A nanobody against the DUF5640 domain-containing protein of Bacillus

The starting design is a nanobody of 126 residues that lays its CDR3 loop across strands and loops of the target, a DUF5640 domain-containing protein from Bacillus, with CDR1, CDR2 and part of the framework alongside. All structures and outcomes are computed, and each effect rests on how a predicted interface scores rather than on an experiment.

Target sequence: MRFHKLLLASIFTLVLLAGCSSDSSKVVGEWVDQFGVMTFEFKKDGAYTLDSGYGGNEGTYEVDGKNLTLNFNDQTLKFAYNFNGDKLELKGEGDVQPIVLTKVE

Starting nanobody sequence: EVQLVESGGGLVQAGDSLRLSCTASGRTSPYRTDAWFRQAPGKEREFVSVIYRRDGRTDYADSVRGRFSISADSAKNTVYLQMNSLKPEDTAVYYCAVLNIDYDDSGNIIPISLHWGQGTQVTVSS

Residues are numbered sequentially along each chain, not by an antibody scheme. The target's Phe35 lies among the binder's Thr33, Ala35, Phe37, Ala97, Leu99 and Leu114. CDR2 meets the target's Val37 and Tyr54, while CDR3 reaches across its Met38, Leu50, Gly56, Phe72 and Ile99. Each candidate carries one binder mutation and is compared with the running best, initially the starting design.

The first candidate, D55R, replaces a CDR2 aspartate that hydrogen-bonds to the target's Tyr54. It ranks worse. No reliable pose emerges, so the cause is uncertain, though a long, positive arginine may be a poor substitute for a short hydrogen-bond acceptor.

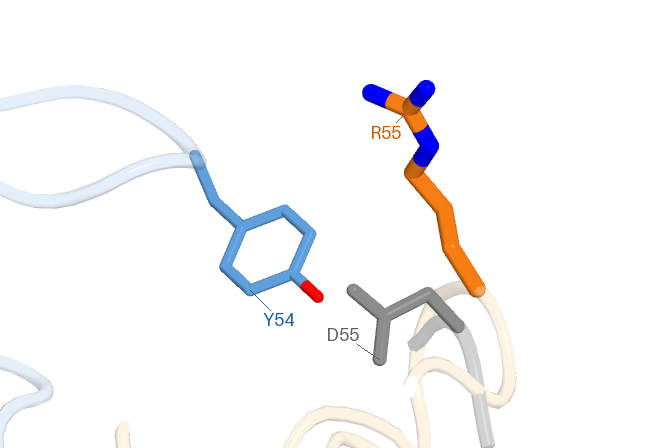
D55R beside the target's Tyr54, with the old side chain in gray, the new one in orange and target residues in blue. Throughout, dashed lines are the polar contacts of just the one model drawn; the text follows the consensus of the predictions, so the two can differ.

In CDR3, Y103L removes a tyrosine that hydrogen-bonds to the target's Ser52 and rests against its Tyr54 and Gly55. The mutation is predicted to weaken binding. Leucine only grazes Tyr54, and having neither a ring nor a hydroxyl, it probably cannot bridge these residues.

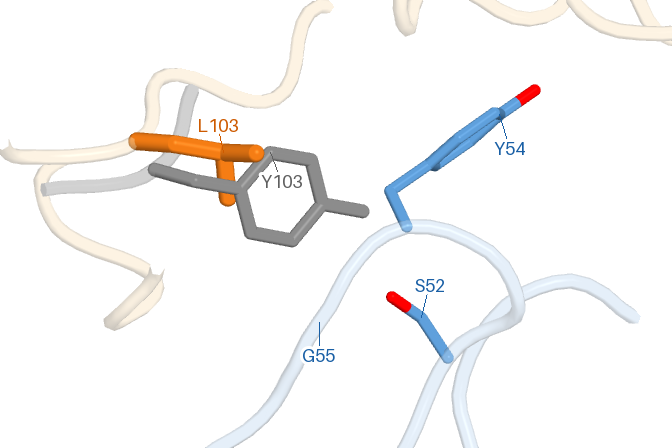
Y103L with the target's Ser52, Tyr54 and Gly55.

P30S alters a CDR1 proline that has no lasting contact with the target. The ranking is essentially unchanged, and proline stays. Serine also lies clear of the target, which suggests that the position matters little to the interface.

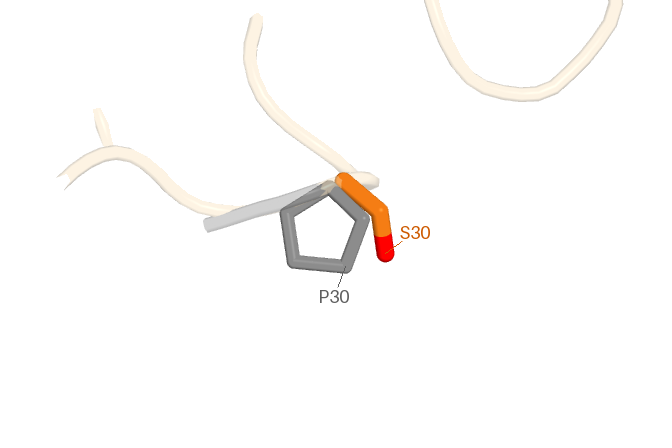
P30S, with no target residue near enough to be drawn.

Also in CDR1, T33V changes a threonine that lies against the target's Phe35 and Val37. This candidate ranks better and becomes the running best. Valine retains the Val37 contact but not the one with Phe35, and the binder's Ser113 now meets the target's Val96. Exchanging a hydroxyl for a methyl keeps the branched shape and plausibly suits the nonpolar surroundings better.

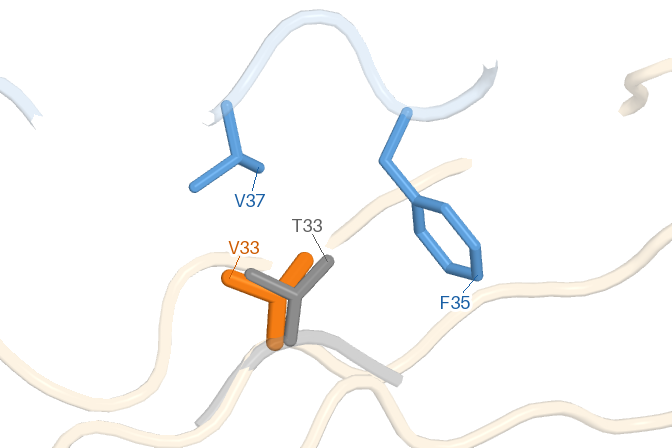
T33V with the target's Phe35 and Val37.

I112K puts lysine in place of a CDR3 isoleucine that touches the target's Met38. Binding is predicted to weaken. Lysine finds no stable partner, and although some contacts form elsewhere, the binder's Ile101 leaves Met38 and its Tyr103 loses the target's Ser52 and Gly55. A charge is probably unwelcome on this hydrophobic patch and displaces the loop.

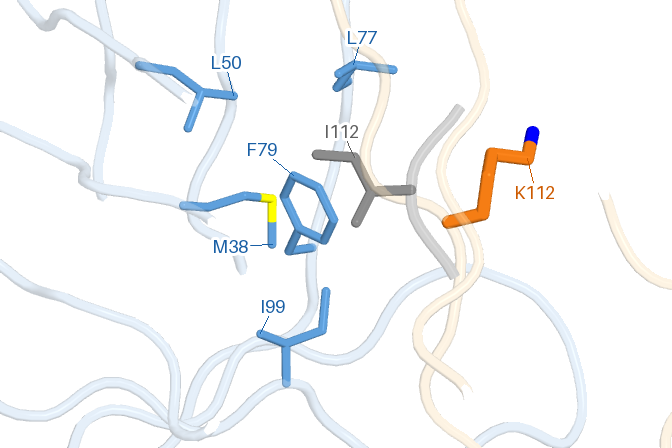
I112K with the target's Met38, Leu50, Leu77, Phe79 and Ile99.

The binder's Leu114 contacts the target's Phe35, Gln97 and Ile99, and forms a backbone hydrogen bond with Gln97. Mutating it, as L114N, is predicted to impair binding. Asparagine keeps Ile99 and hydrogen-bonds to the target's Gln34, but gives up Phe35 and Gln97. Farther off, the binder's Tyr103 and Gly107 lose their hydrogen bonds. New polar contacts, including some from its Arg57 and Asp104, apparently cannot replace a hydrophobic anchor.

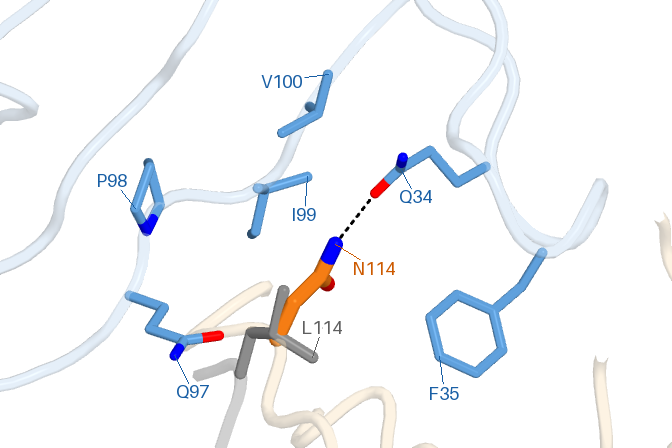
L114N with the target's Gln34, Phe35, Gln97 and Ile99 among the residues drawn.

V33I lengthens the recently introduced valine, which sits against the target's Val37. The candidate ranks about level with the running best, so valine remains. Isoleucine also reaches the target's Tyr54, which gains contacts with the binder's Tyr31 and Arg54 while losing those with its Asp55 and Tyr103. These exchanges may cancel, and either branched hydrocarbon seems adequate.

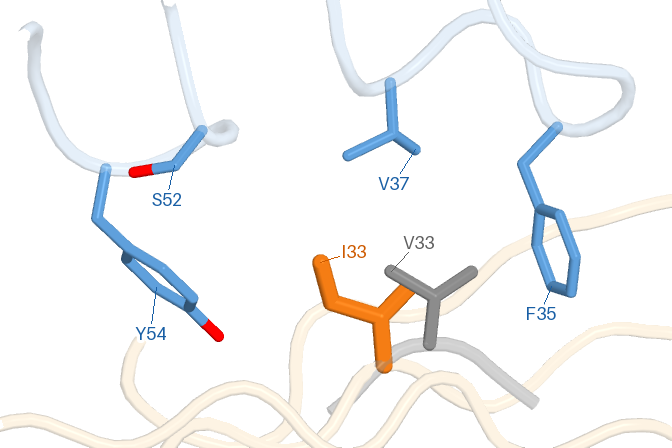
V33I with the target's Phe35, Val37, Ser52 and Tyr54.

L114W returns to the leucine lodged among the target's Phe35, Gln97 and Ile99. It ranks far worse. The complex cannot be placed with confidence, so no new contacts can be described. Tryptophan is probably too bulky, and together with the asparagine result this suggests that both size and nonpolar character matter here.

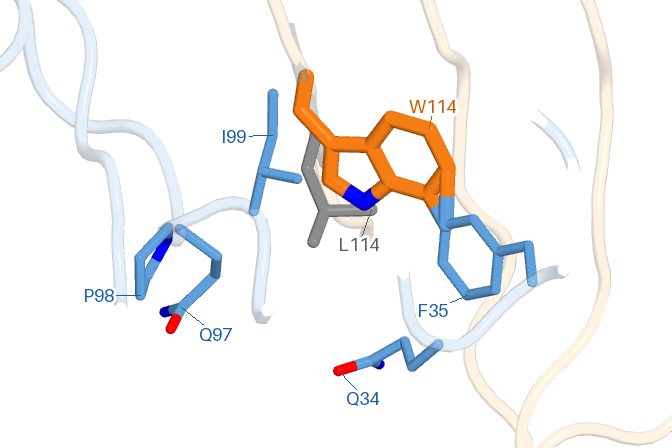
L114W with the target's Gln34, Phe35, Gln97, Pro98 and Ile99.

In CDR2, Y52R replaces a tyrosine that, in the running best, leans on the target's Val37. The mutation is predicted to strengthen binding and is carried forward with T33V. Arginine preserves that contact and adds a hydrogen bond to the backbone of the target's Ser52. The bond may help, but so may simply removing the large tyrosine ring, and this comparison cannot separate the two.

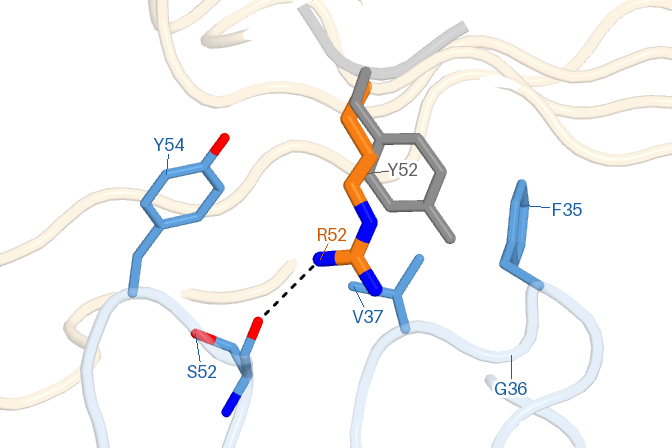
Y52R with the target's Val37, Ser52 and neighboring residues.

Y103F takes only the hydroxyl from the tyrosine that bonds to the target's Ser52 and covers its Tyr54 and Gly55. The result ranks worse. Phenylalanine holds no persistent contact, and the backbone bond from the binder's Gly107 to the target's Gly56 disappears. The binder's Glu1 also approaches the similarly charged Asp95 of the target. With leucine and phenylalanine both falling short, the hydroxyl appears to be what fixes this side chain in place.

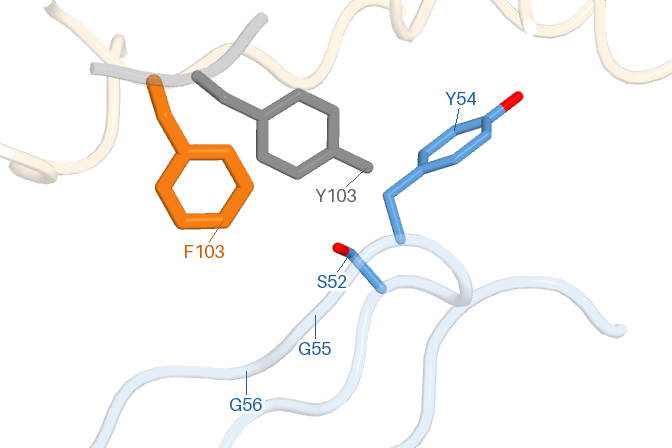
Y103F with the target's Ser52, Tyr54, Gly55 and Gly56.

N108D converts a CDR3 asparagine that touches the target's Phe72 into its acidic counterpart. Predicted binding weakens. Aspartate keeps Phe72 and even gains a hydrogen bond to the target's Asn73, so the contacts do not explain the loss. The cost of partly shielding a negative charge from water is one possibility.

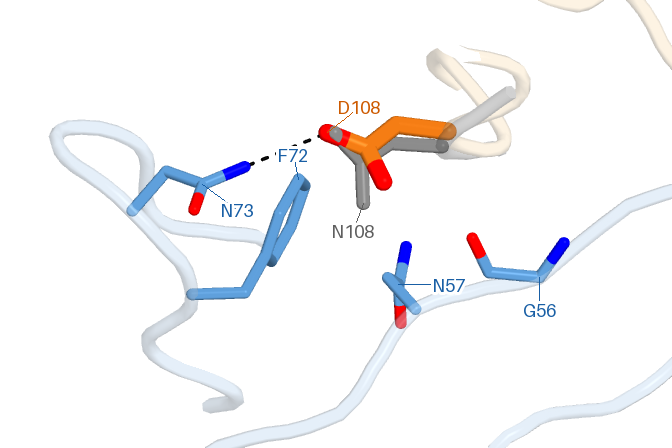
N108D with the target's Gly56, Asn57, Phe72 and Asn73.

The same asparagine, next to the target's Phe72, becomes tyrosine in N108Y. No appreciable change in binding is predicted, and asparagine is retained. The ring spreads over the target's Asn57, Phe72 and Asn73 without evident benefit. The site therefore seems to have room, and charge is a likelier problem than size.

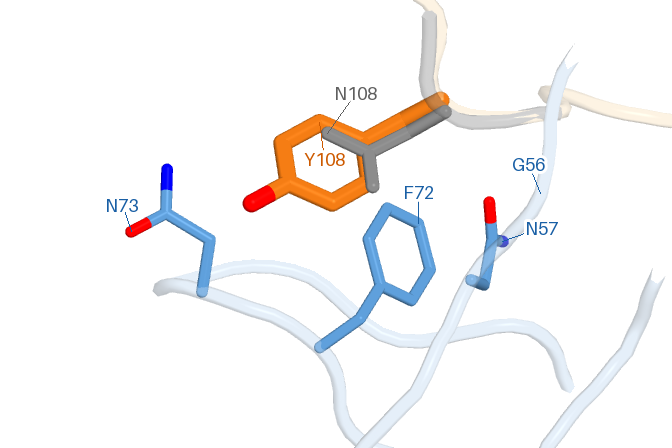
N108Y with the target's Gly56, Asn57, Phe72 and Asn73.

P111S mutates a CDR3 proline that just brushes the target's Leu77. It is predicted to improve binding greatly and joins T33V and Y52R in the running best. Serine touches Leu77 just as lightly, so direct contact offers no explanation. Proline restricts the backbone, and its removal may let the neighboring hydrophobic residues of the loop settle more favorably.

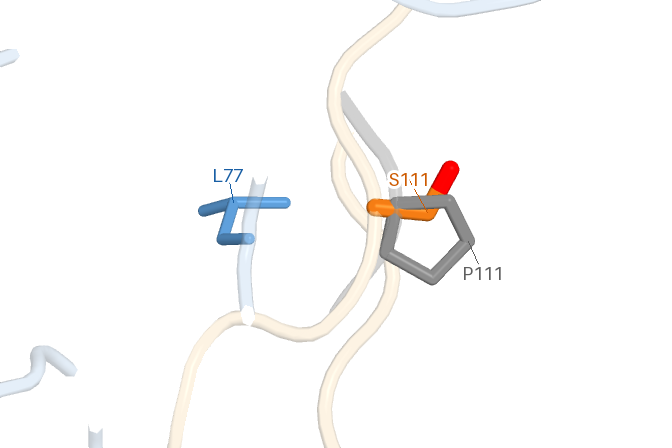
P111S beside the target's Leu77.

S111F then places an aromatic ring where serine makes its glancing contact with the target's Leu77. The ranking hardly moves, and serine stays. Phenylalanine engages Leu77 no more closely. That such different side chains perform alike supports the inference that the earlier gain comes from losing proline.

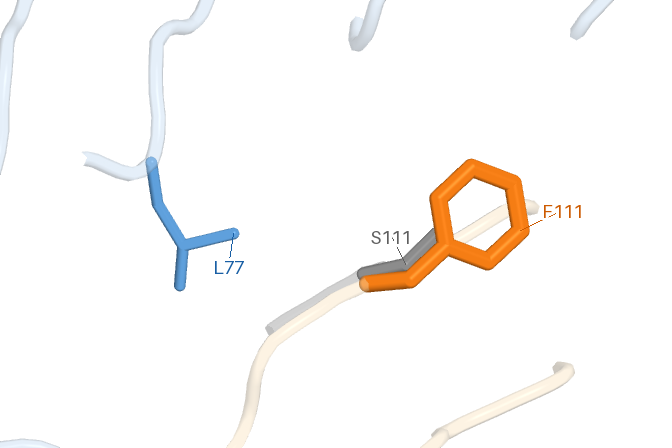
S111F beside the target's Leu77.

The binder's Ile109 rests on the target's Leu50 and Gly56, with a backbone hydrogen bond to its Asn57. I109L, which shifts the side-chain branch outward, is predicted to impair binding. Leucine keeps these contacts and adds a backbone bond to Gly56, but the binder's Ile101 and Asn108 part from the target's Met38 and Phe72, respectively. The altered shape may cost the loop its fit on either side.

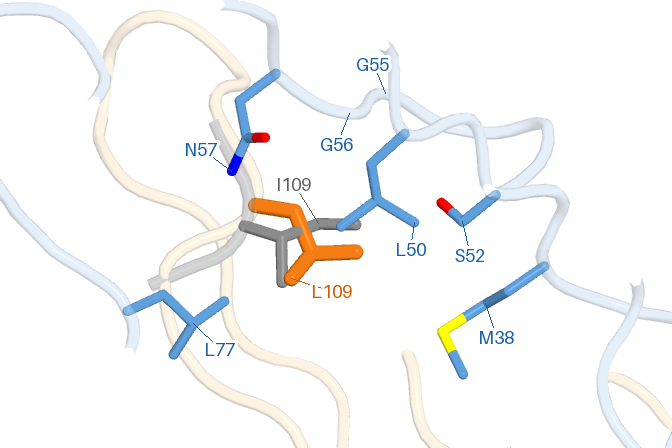
I109L with the target's Leu50, Gly56, Asn57 and surrounding residues.

R52H exchanges the arginine that contacts the target's Val37 and bonds to the backbone of its Ser52. The two designs rank about equally, and arginine is kept. Histidine only skims Val37 and lacks the hydrogen bond. That bond thus looks dispensable, and the advantage of Y52R may lie mainly in the departure of tyrosine.

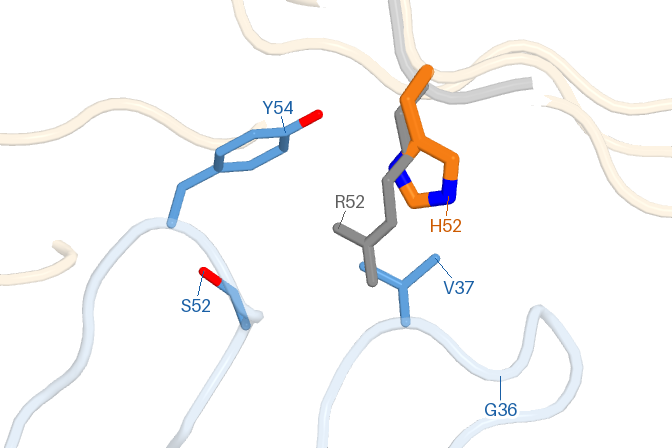
R52H with the target's Gly36, Val37, Ser52 and Tyr54.

I109V shortens the isoleucine that meets the target's Leu50, Gly56 and Asn57. Predicted binding stays much the same, leaving isoleucine in place. Valine loses Gly56 but holds Leu50 and the backbone bond to Asn57. Valine and isoleucine both branch at the beta carbon, unlike leucine, which suggests that branching close to the backbone matters more than length.

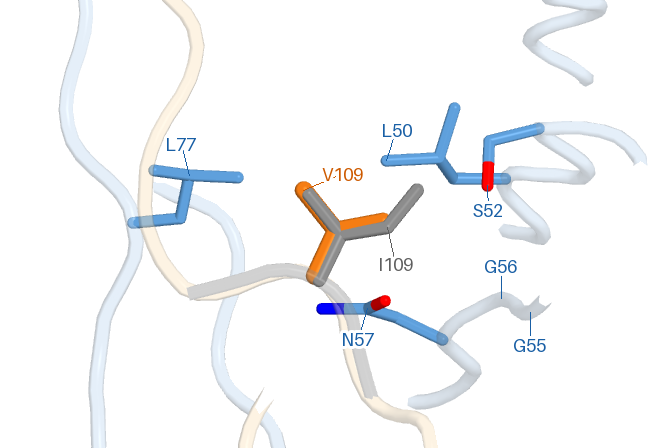
I109V with the target's Leu50, Gly56, Asn57 and nearby residues.

H115G deletes a CDR3 side chain in faint contact with the target's Asp95 and Val96. The candidate ranks neither better nor worse to any real degree and is not adopted. Glycine makes no regular contact, while the binder's Leu99 picks up the target's Val37. The histidine seems to contribute little.

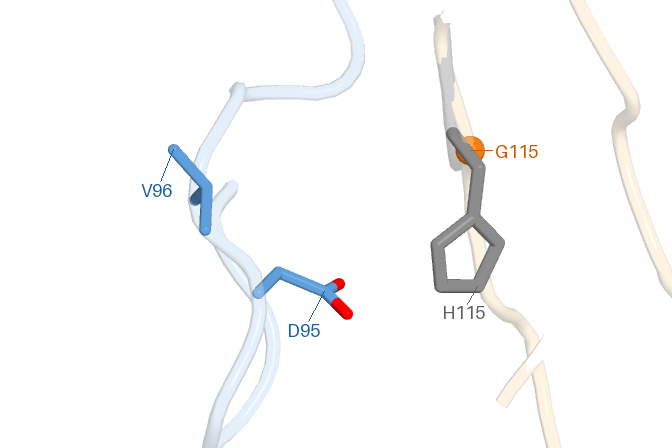
H115G with the target's Asp95 and Val96.

I112V trims an isoleucine that now lies against the target's Met38, Phe79 and Ile99. Its predicted effect on binding is negligible, and isoleucine remains. Valine gives up Phe79 but keeps Met38 and Ile99. Set beside the lysine result, this suggests that hydrophobic character counts for more here than exact size.

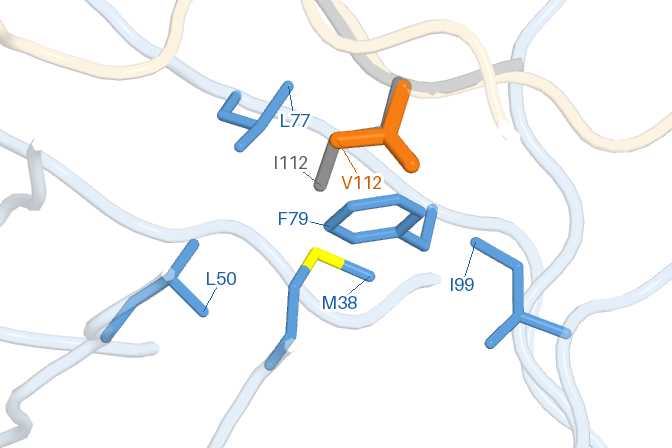
I112V with the target's Met38, Leu50, Leu77, Phe79 and Ile99.

The best design overall combines T33V, Y52R and P111S. It ranks far better than the starting design, and its interface is predicted with confidence.

Final nanobody sequence: EVQLVESGGGLVQAGDSLRLSCTASGRTSPYRVDAWFRQAPGKEREFVSVIRRRDGRTDYADSVRGRFSISADSAKNTVYLQMNSLKPEDTAVYYCAVLNIDYDDSGNIISISLHWGQGTQVTVSS

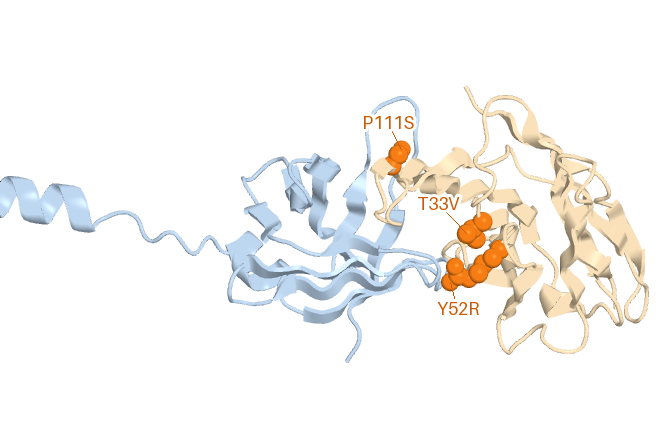
The final complex, with the target in pale blue, the binder in pale orange and side chains that differ from the start as orange spheres.

Against this target, the predictions favor a CDR3 that covers the nonpolar surface with moderately sized hydrophobic side chains. They favor leucine at binder position 114, against the target's Phe35 and Ile99, and isoleucine or valine at positions 112 and 109, against its Met38 and Leu50. Binder position 103 prefers tyrosine, whose hydroxyl reaches the target's Ser52. Beside the target's Val37, valine or isoleucine suits binder position 33, and arginine or histidine suits position 52. Binder position 111 accepts serine or phenylalanine, while positions 30 and 115 tolerate the changes tried. The predictions argue against proline at 111, lysine at 112, asparagine or tryptophan at 114, leucine at 109, aspartate at 108, arginine at 55, and loss of the hydroxyl at 103.